# Mutating a nanobody against a Klebsiella/Raoultella immunity protein

The target, an immunity protein from the Klebsiella/Raoultella group: MSDIELERFKTMLREESIDDLLTALAYKMPLHRLDPLIIRGRTEHITNSELIESFDRLYKAGILMTGENGQVVKGPKWVEPEFVKTEKYFPHPR

The starting nanobody, numbered sequentially rather than by an antibody scheme: DVQLQASGGGSVQAGGSLRLSCVASQNLEFVFSVGWYRQVPGSQRERVALIENDGPTYAGSVEGRFTISRDNAKNSIYLQMNNLKPEDSAVYYCRAEFFNVYWGQGTQVTVSS

Backbone model:
């Protein structure tokens, strides 16, 4: 990643809701990598219980679910978060 | 932009081994997937090996012979290629995916009978 892409990724981690971040990222990378990124990316301290509560909401809503190998996968009601849909942080190269 | 530099290609006799390397200009810690593709002239690039959330997967033609790995401390992706066959001859491209897809410049592998 260029310095600009890294800065935009940090901005994304800082500014988007925890629910939207997990919806966009949790099926794409292992939780042991993702959890520290979200915690370090926020300006306010967030707790493990806040992450657990977000996962619980997303699982109950059918947005995320557990796959055959124990990994997080898209659930049947998964919907792309607006910041991904609009390419807010990572527009295609011109 | 992610910059990927592939190396380690060369000429080898059938049954031989090669280890491909791909060095990224930025920390690979953040990418969603890394992998290796290959292309012979006149054909589409084909997946050889990919590391995703589910771990490594391989094309059937290379399973058991090739091993993909990543070393985030060195910003590197590797492909260990054992028991090489002439049909493995191709240009090999490393690939990283974040929100966009990024490709290395390629490294030629030539396996002679």
């Amino acid at each position: 990643m260029s310095d600009i892409e890294l800065e935009r990724f940090k901005t994304m981690l800082r500014e988007e809701s925890i629910d939207d971040l997990l919806t966009a990222l949790a099926y794409k990378m292992p939780l042991h990598r993702l959890d520290p990124l979200i915690i370090r990316g926020r300006t306010e301290h967030i707790t493990n219980s806040e992450l657990i509560e977000s996962f619980d909401r997303l699982y109950k809503a059918g947005i995320l679910m557990t796959g055959e190998n124990g990994q997080v996968v898209k659930g049947p009601k998964w919907v792309e978060p607006e910041f991904v849909k609009t390419e807010k942080y990572f527009p295609h190269p011109r | 932009d992610v910059q990927l530099q592939a190396s380690g290609g060369g000429s080898v006799q059938a049954g031989g081994s090669l280890r491909l390397s791909c060095v990224a200009s930025q920390n690979l810690e953040f990418v969603f997937s890394v992998g290796w593709y290959r292309q012979v002239p006149g054909s589409q690039r084909e997946r050889v090996a990919l590391i995703e959330n589910d771990g490594p997967t391989y094309a059937g033609s290379v399973e058991g012979r090739f091993t993909i790995s990543r070393d985030n401390a060195k910003n590197s992706i590797y492909l260990q290629m054992n028991n090489l066959k002439p049909e493995d001859s191709a240009v090999y491209y490393c690939r990283a995916e974040f929100f966009n897809v990024y490709w290395g410049q390629g490294t030629q592998v030539t396996v002679s009978s």

All structures and binding outcomes here are computed predictions, with no experiment behind them.

## CDR1 side chains

The first mutant is F32Y, at a binder phenylalanine that packs against target L25, K28 and M29. Its predicted effect on binding is unfavorable, and no reliable pose emerges. That largely greasy patch may have no good partner for the added hydroxyl.

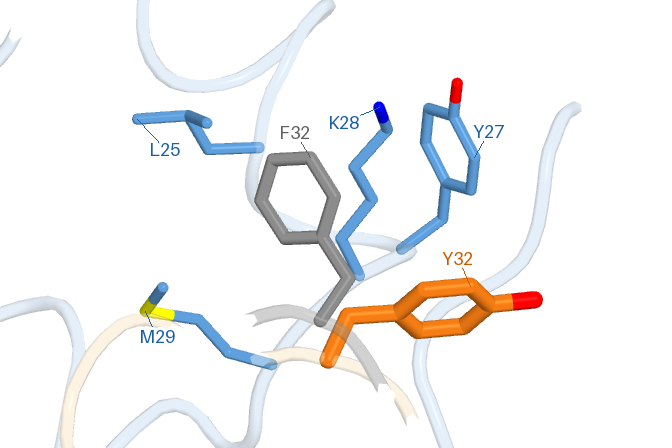
F32Y near target L25, Y27, K28 and M29, with the old side chain gray, the new one orange and target residues blue. Dashes in these pictures mark polar contacts in a single prediction; the description keeps to bonds found in a majority of the models.

Q26T and V31L come together. Binder Q26 lies against target M1 and hydrogen-bonds to its backbone, while V31 makes a backbone hydrogen bond to target R33. Predicted affinity drops below the incumbent, the best design so far. The placement is uncertain, so neither mutation can be singled out.

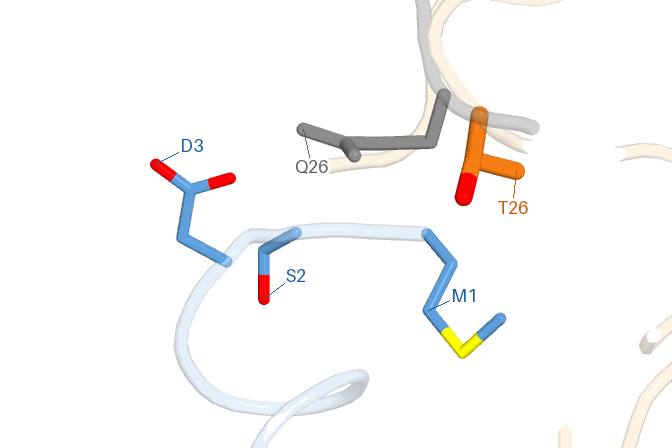
Q26T near target M1, S2 and D3.

E29W replaces a glutamate that forms a salt bridge with target R40 and a backbone hydrogen bond to R33. Per the model, it probably lowers affinity. No convincing complex forms; a bulky, neutral indole may fit poorly beside these arginines.

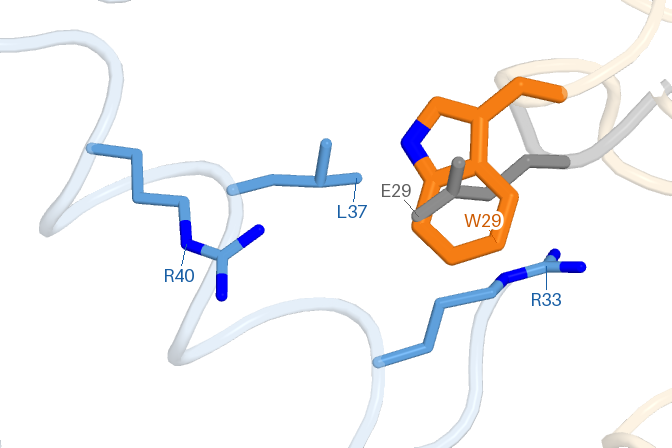
E29W near target R33, L37 and R40.

F32H changes the ring resting on target L25, K28 and M29. The expected effect is unfavorable, again without a dependable pose. Histidine shares tyrosine's added polarity, which suggests a preference for a nonpolar ring.

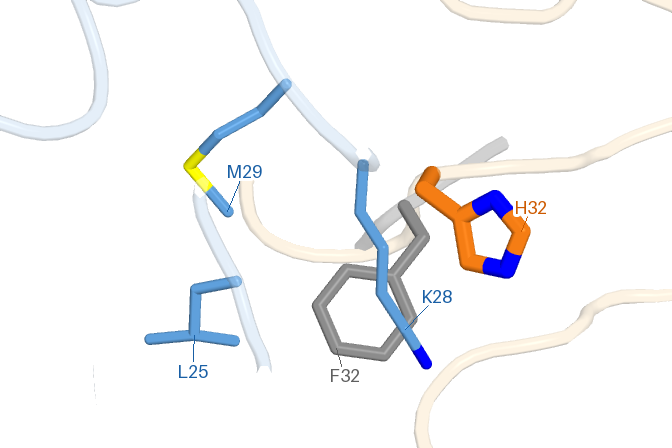
F32H near target L25, K28 and M29.

## CDR1 and its neighboring loops

Next is F30I with E52D. Binder F30 packs against target M1, L6, F9 and L37, while E52 has no lasting contact. Predicted affinity improves, and this becomes the incumbent. I30 keeps those partners except L6, and D52 makes no steady contact. Binder V31 now touches target M1, while E29 loses its salt bridge to R40. A compact hydrophobe may fit better, but the mutations' effects cannot be separated.

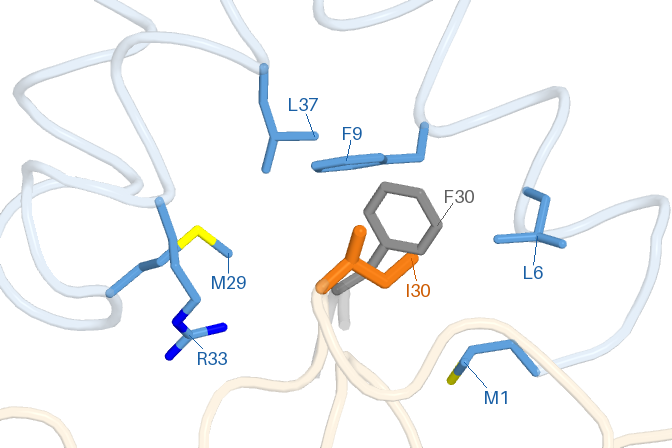
F30I near target M1, L6, F9, M29, R33 and L37.

I30F, G55R and N100R follow. Binder I30 touches target M1, F9 and L37, G55 has no steady partner, and N100 hydrogen-bonds to target E5. The model suggests weaker binding. Yet F30 regains target L6, R55 touches N69, and R100 meets P93 and forms a salt bridge with E5. Binder D54 also pairs with target R33. Losses, including binder V2's backbone bond to target M1 and D54's bond to Q71, may outweigh those gains.

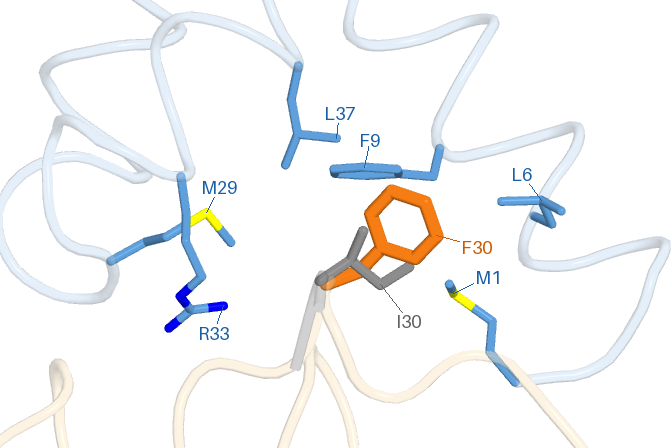
I30F near target M1, L6, F9, M29, R33 and L37.

Q26S, F32Q and N100V alter, respectively, a glancing contact with target M1 and D3, the packing on L25, K28 and M29, and the hydrogen bond to E5. The predicted effect is strongly unfavorable, with no trustworthy pose. Losing the ring at 32 is a plausible cause, though it is not isolated.

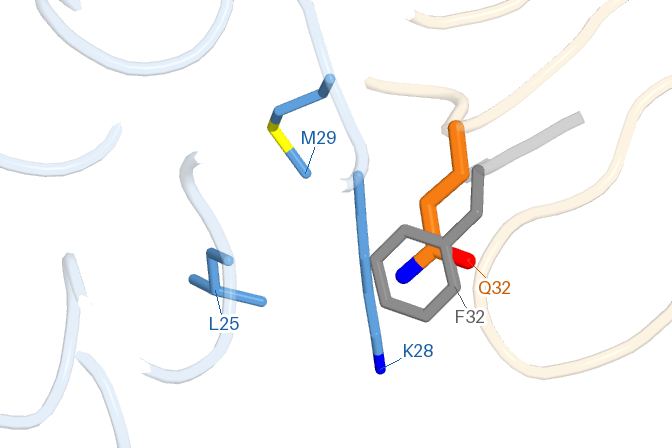
F32Q near target L25, K28 and M29.

Q26T and V31L return on the current incumbent, where Q26 grazes target M1 and D3, and V31 touches M1 and bonds through its backbone to R33. Computed affinity falls. As before, there is no settled placement to explain why.

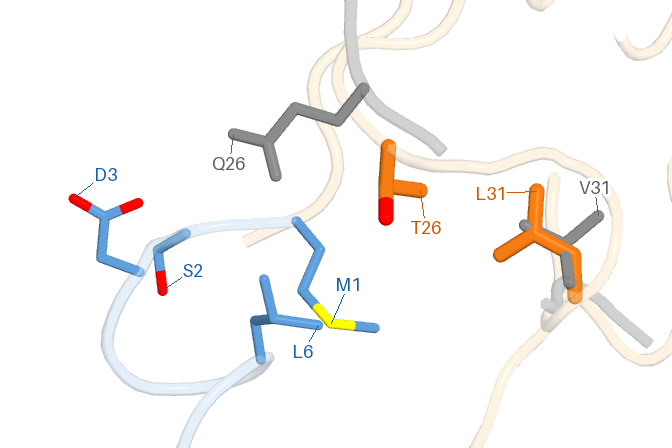
V31L and Q26T near target M1, S2, D3 and L6.

Now Q26T and V31L, starting from those same contacts, are joined by F98G, which removes a CDR3 ring packed against target M1, F9 and F90. Per the model, the trio probably boosts affinity, and it is carried forward. G98 has no steady contact, T26 brushes target E5 and L6, and L31 keeps the R33 bond. Binder V2 and I30 trade target M1 for E5, and E29 packs against R33.

Since the pair alone fared worse, F98G makes the difference in this background. Removing the ring may let the nanobody settle differently against the target's N-terminal helix.

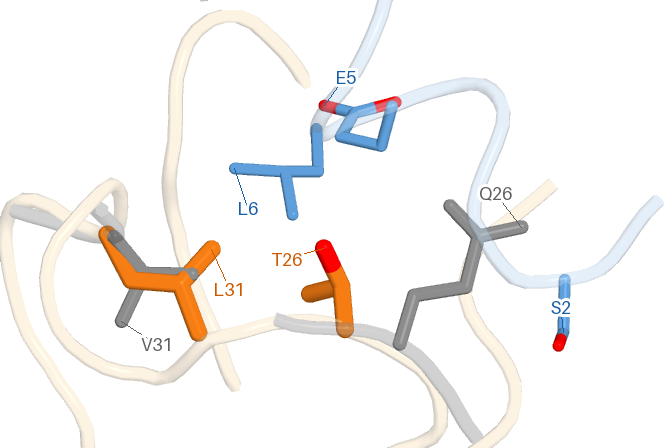
Q26T and V31L near target S2, E5 and L6, with the old binder laid onto the new pose.

Next come I30G, L31Q and N53T. Binder I30 rests on target E5, L6 and F9, and L31 bonds to R33. N53 packs against target K28, M29 and P30 and hydrogen-bonds to the Y27 backbone. The expected effect is very unfavorable, and the pose is unresolved. Glycine would strip away hydrophobic packing and threonine might miss the backbone bond, so several causes are possible.

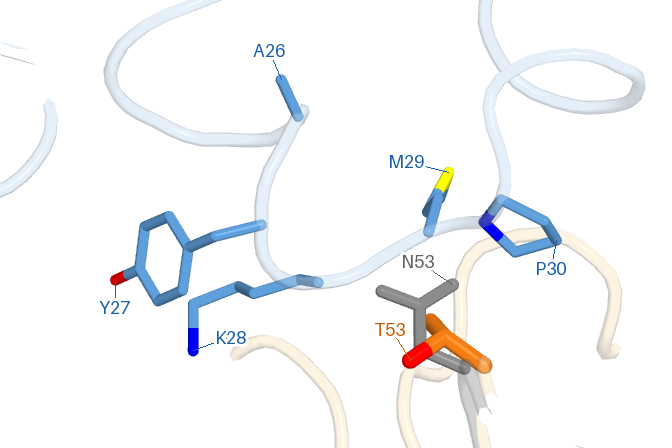
N53T near target A26, Y27, K28, M29 and P30, with the mutant laid onto the earlier pose.

N27V, T57S and V101T are tried together; of the old residues, only N27 has a steady contact, with target L6. Predicted affinity rises, giving a new incumbent. V27 still touches L6, while S57 and T101 have no stable partners. Valine should suit a leucine neighbor better than an amide does, but the unchanged contacts cannot assign credit.

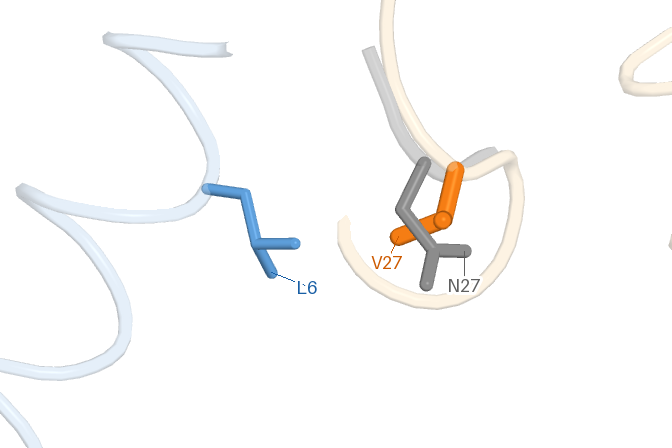
N27V near target L6.

## The CDR1 stretch from 29 to 32

F32Y is retested, with F32 still against target L25, K28 and M29. The model points to much lower affinity and finds no reliable pose. The hydroxyl appears unwelcome in this background too.

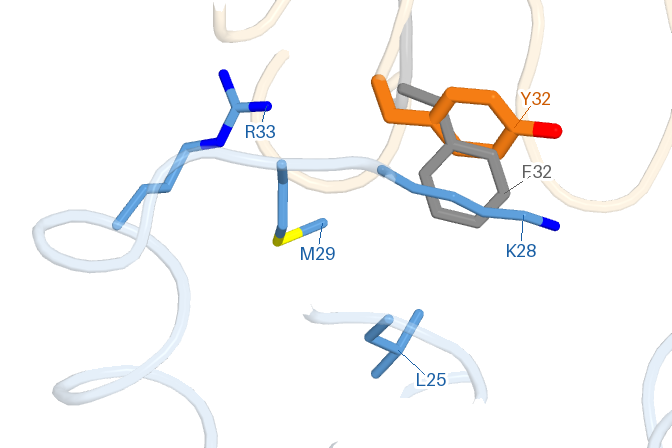
F32Y near target L25, K28, M29 and R33, with the mutant laid onto the earlier pose.

The next mutant combines E29Q, I30F and N100V. Binder E29 packs against and backbone-bonds to target R33, I30 sits on E5, L6 and F9, and N100 hydrogen-bonds to the P91 backbone. The predicted effect is severely unfavorable, with no credible complex. Lost charge, added bulk and the missing amide at 100 could each contribute.

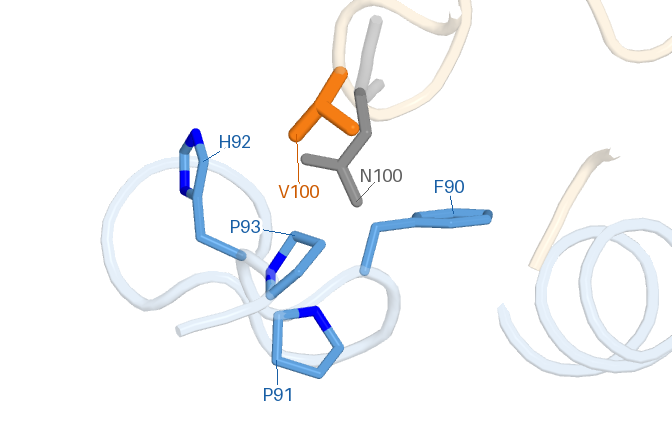
N100V near target F90, P91, H92 and P93, with the mutant laid onto the earlier pose.

I30Y and L31F replace the residue on target E5, L6 and F9 and its neighbor bonded to R33. Computed affinity falls far below the incumbent. No firm pose results; adjacent aromatic rings may crowd the loop.

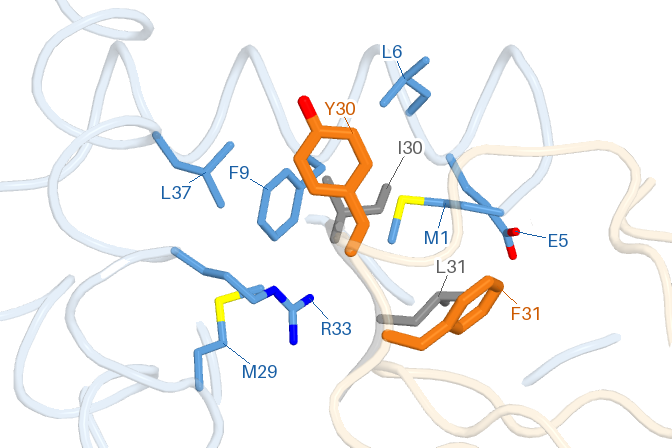
I30Y and L31F near target M1, E5, L6, F9, M29, R33 and L37.

## CDR2 and the contacts across the paratope

G55N changes a CDR2 glycine with no steady target contact. Per the model, it probably raises affinity, and it joins the incumbent. N55 makes no lasting contact either, but binder N53 gains a hydrogen bond to the target's M29 backbone, and D54 packs on P30 and forms a salt bridge with R33. Those D54 contacts also appeared in the G55R-containing mutant, so replacing glycine may reshape the turn.

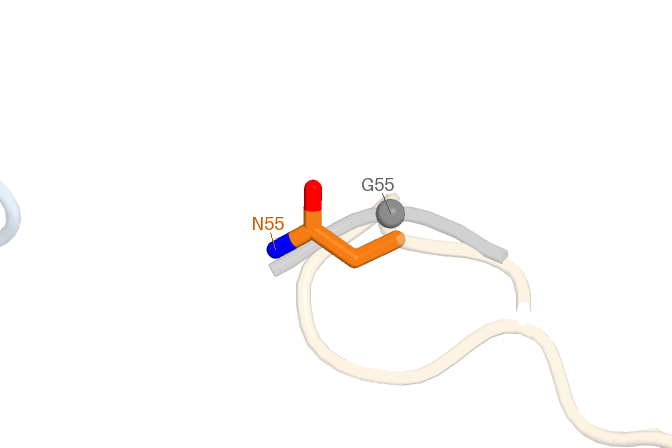
G55N, with no target residue close enough to be drawn.

I30Y alone replaces the isoleucine on target E5, L6 and F9. The expected effect is strongly unfavorable. Y30 packs against target L6, F9 and L37, but binder T26 loses its packing on E5 and N100 its bond to P91. The larger side chain seems to disturb contacts well beyond its own site.

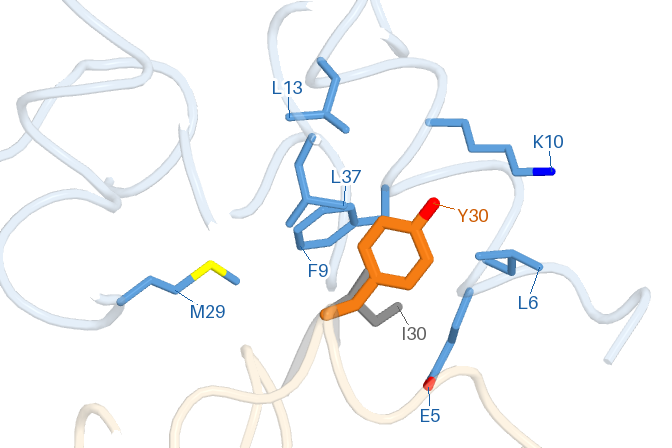
I30Y near target E5, L6, F9, K10, L13, M29 and L37.

T26S, L28M and F99W follow. Binder T26 hydrogen-bonds to target D3 and touches E5, L28 skims R33, and F99 nestles among F9, M12, L25, V84 and F90. Predicted affinity drops sharply, leaving no dependable pose. Tryptophan may overfill that hydrophobic pocket, although the other mutations could share the blame.

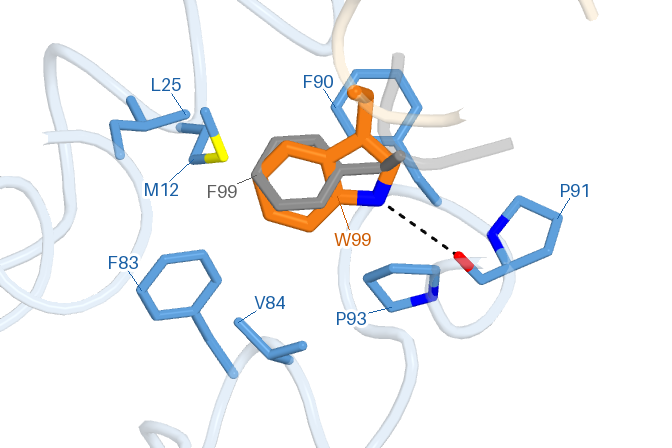
F99W near target M12, L25, F83, V84, F90, P91 and P93.

I30V and N100I alter the packing on target E5, L6 and F9, and an asparagine that bonds to the P91 backbone and touches H92. The model indicates much weaker binding, with the placement uncertain. Valine may underfill its site, and isoleucine's side chain cannot hydrogen-bond.

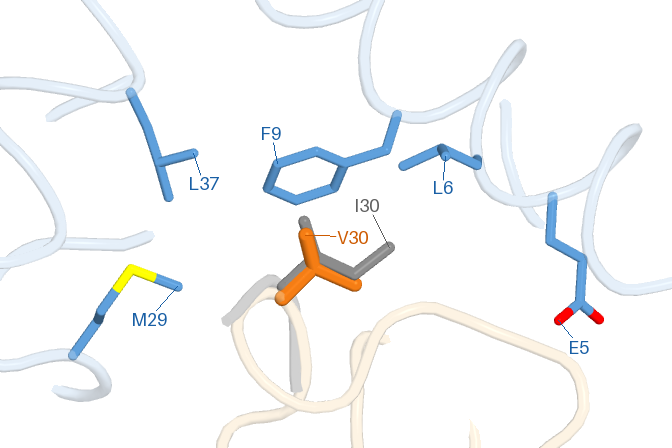
I30V near target E5, L6, F9, M29 and L37.

V27A and F32R change the residues against target L6 and against L25, K28 and M29. The predicted effect is very unfavorable, and no convincing pose remains. Alanine offers less packing surface, while arginine would put charge on a greasy patch beside a lysine.

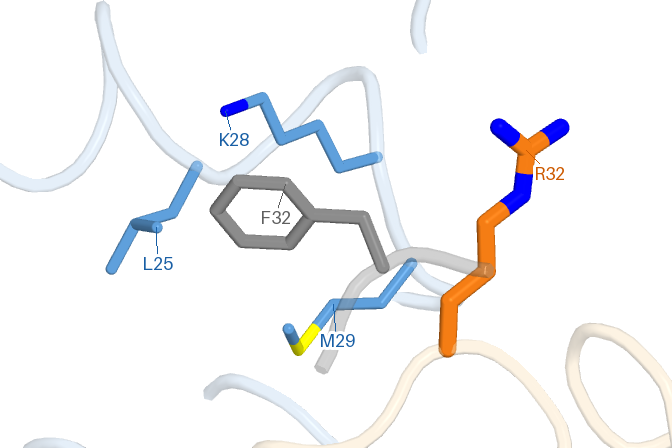
F32R near target L25, K28 and M29.

## The whole interface

The best design overall carries Q26T, N27V, F30I, V31L, E52D, G55N, T57S, F98G and V101T. It is predicted to bind far better than the start, with a confidently modelled interface.

Its sequence: DVQLQASGGGSVQAGGSLRLSCVASTVLEILFSVGWYRQVPGSQRERVALIDNDNPSYAGSVEGRFTISRDNAKNSIYLQMNNLKPEDSAVYYCRAEGFNTYWGQGTQVTVSS

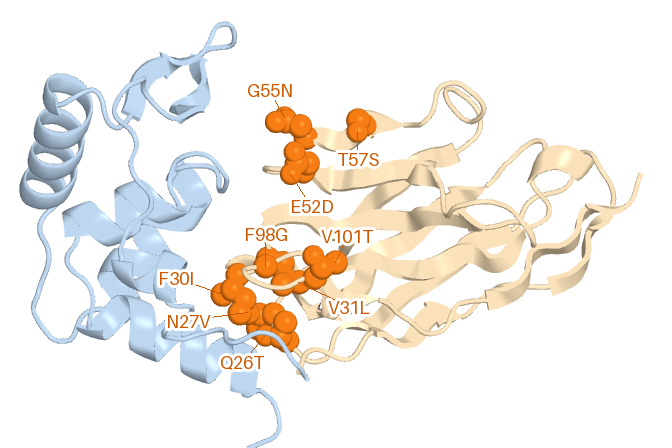
The final complex, with the target pale blue, the binder pale orange and side chains that differ from the start as orange spheres.

The predictions favor well-fitted hydrophobes at the core: phenylalanine at binder 32 against target L25, K28 and M29, isoleucine at 30 and valine at 27 along the N-terminal helix, and phenylalanine at 99 in the pocket around target F9, M12 and F90. Glycine at 98 is favored alongside T26 and L31.

Around that core, the modelled interface uses polar partners. Binder T26 bonds to target D3, Y102 to E5, and N53 and N100 to the backbone at M29 and P91. Target R33 takes backbone bonds from binder 29 and 31 and a salt bridge from D54, apparently helped by asparagine at 55.

The predictions argue most clearly against more polar residues at 32, tyrosine at 30 and tryptophan at 29. Enlarging 99, shrinking 30 or making 100 hydrophobic also looks risky, though each was tested only in combination.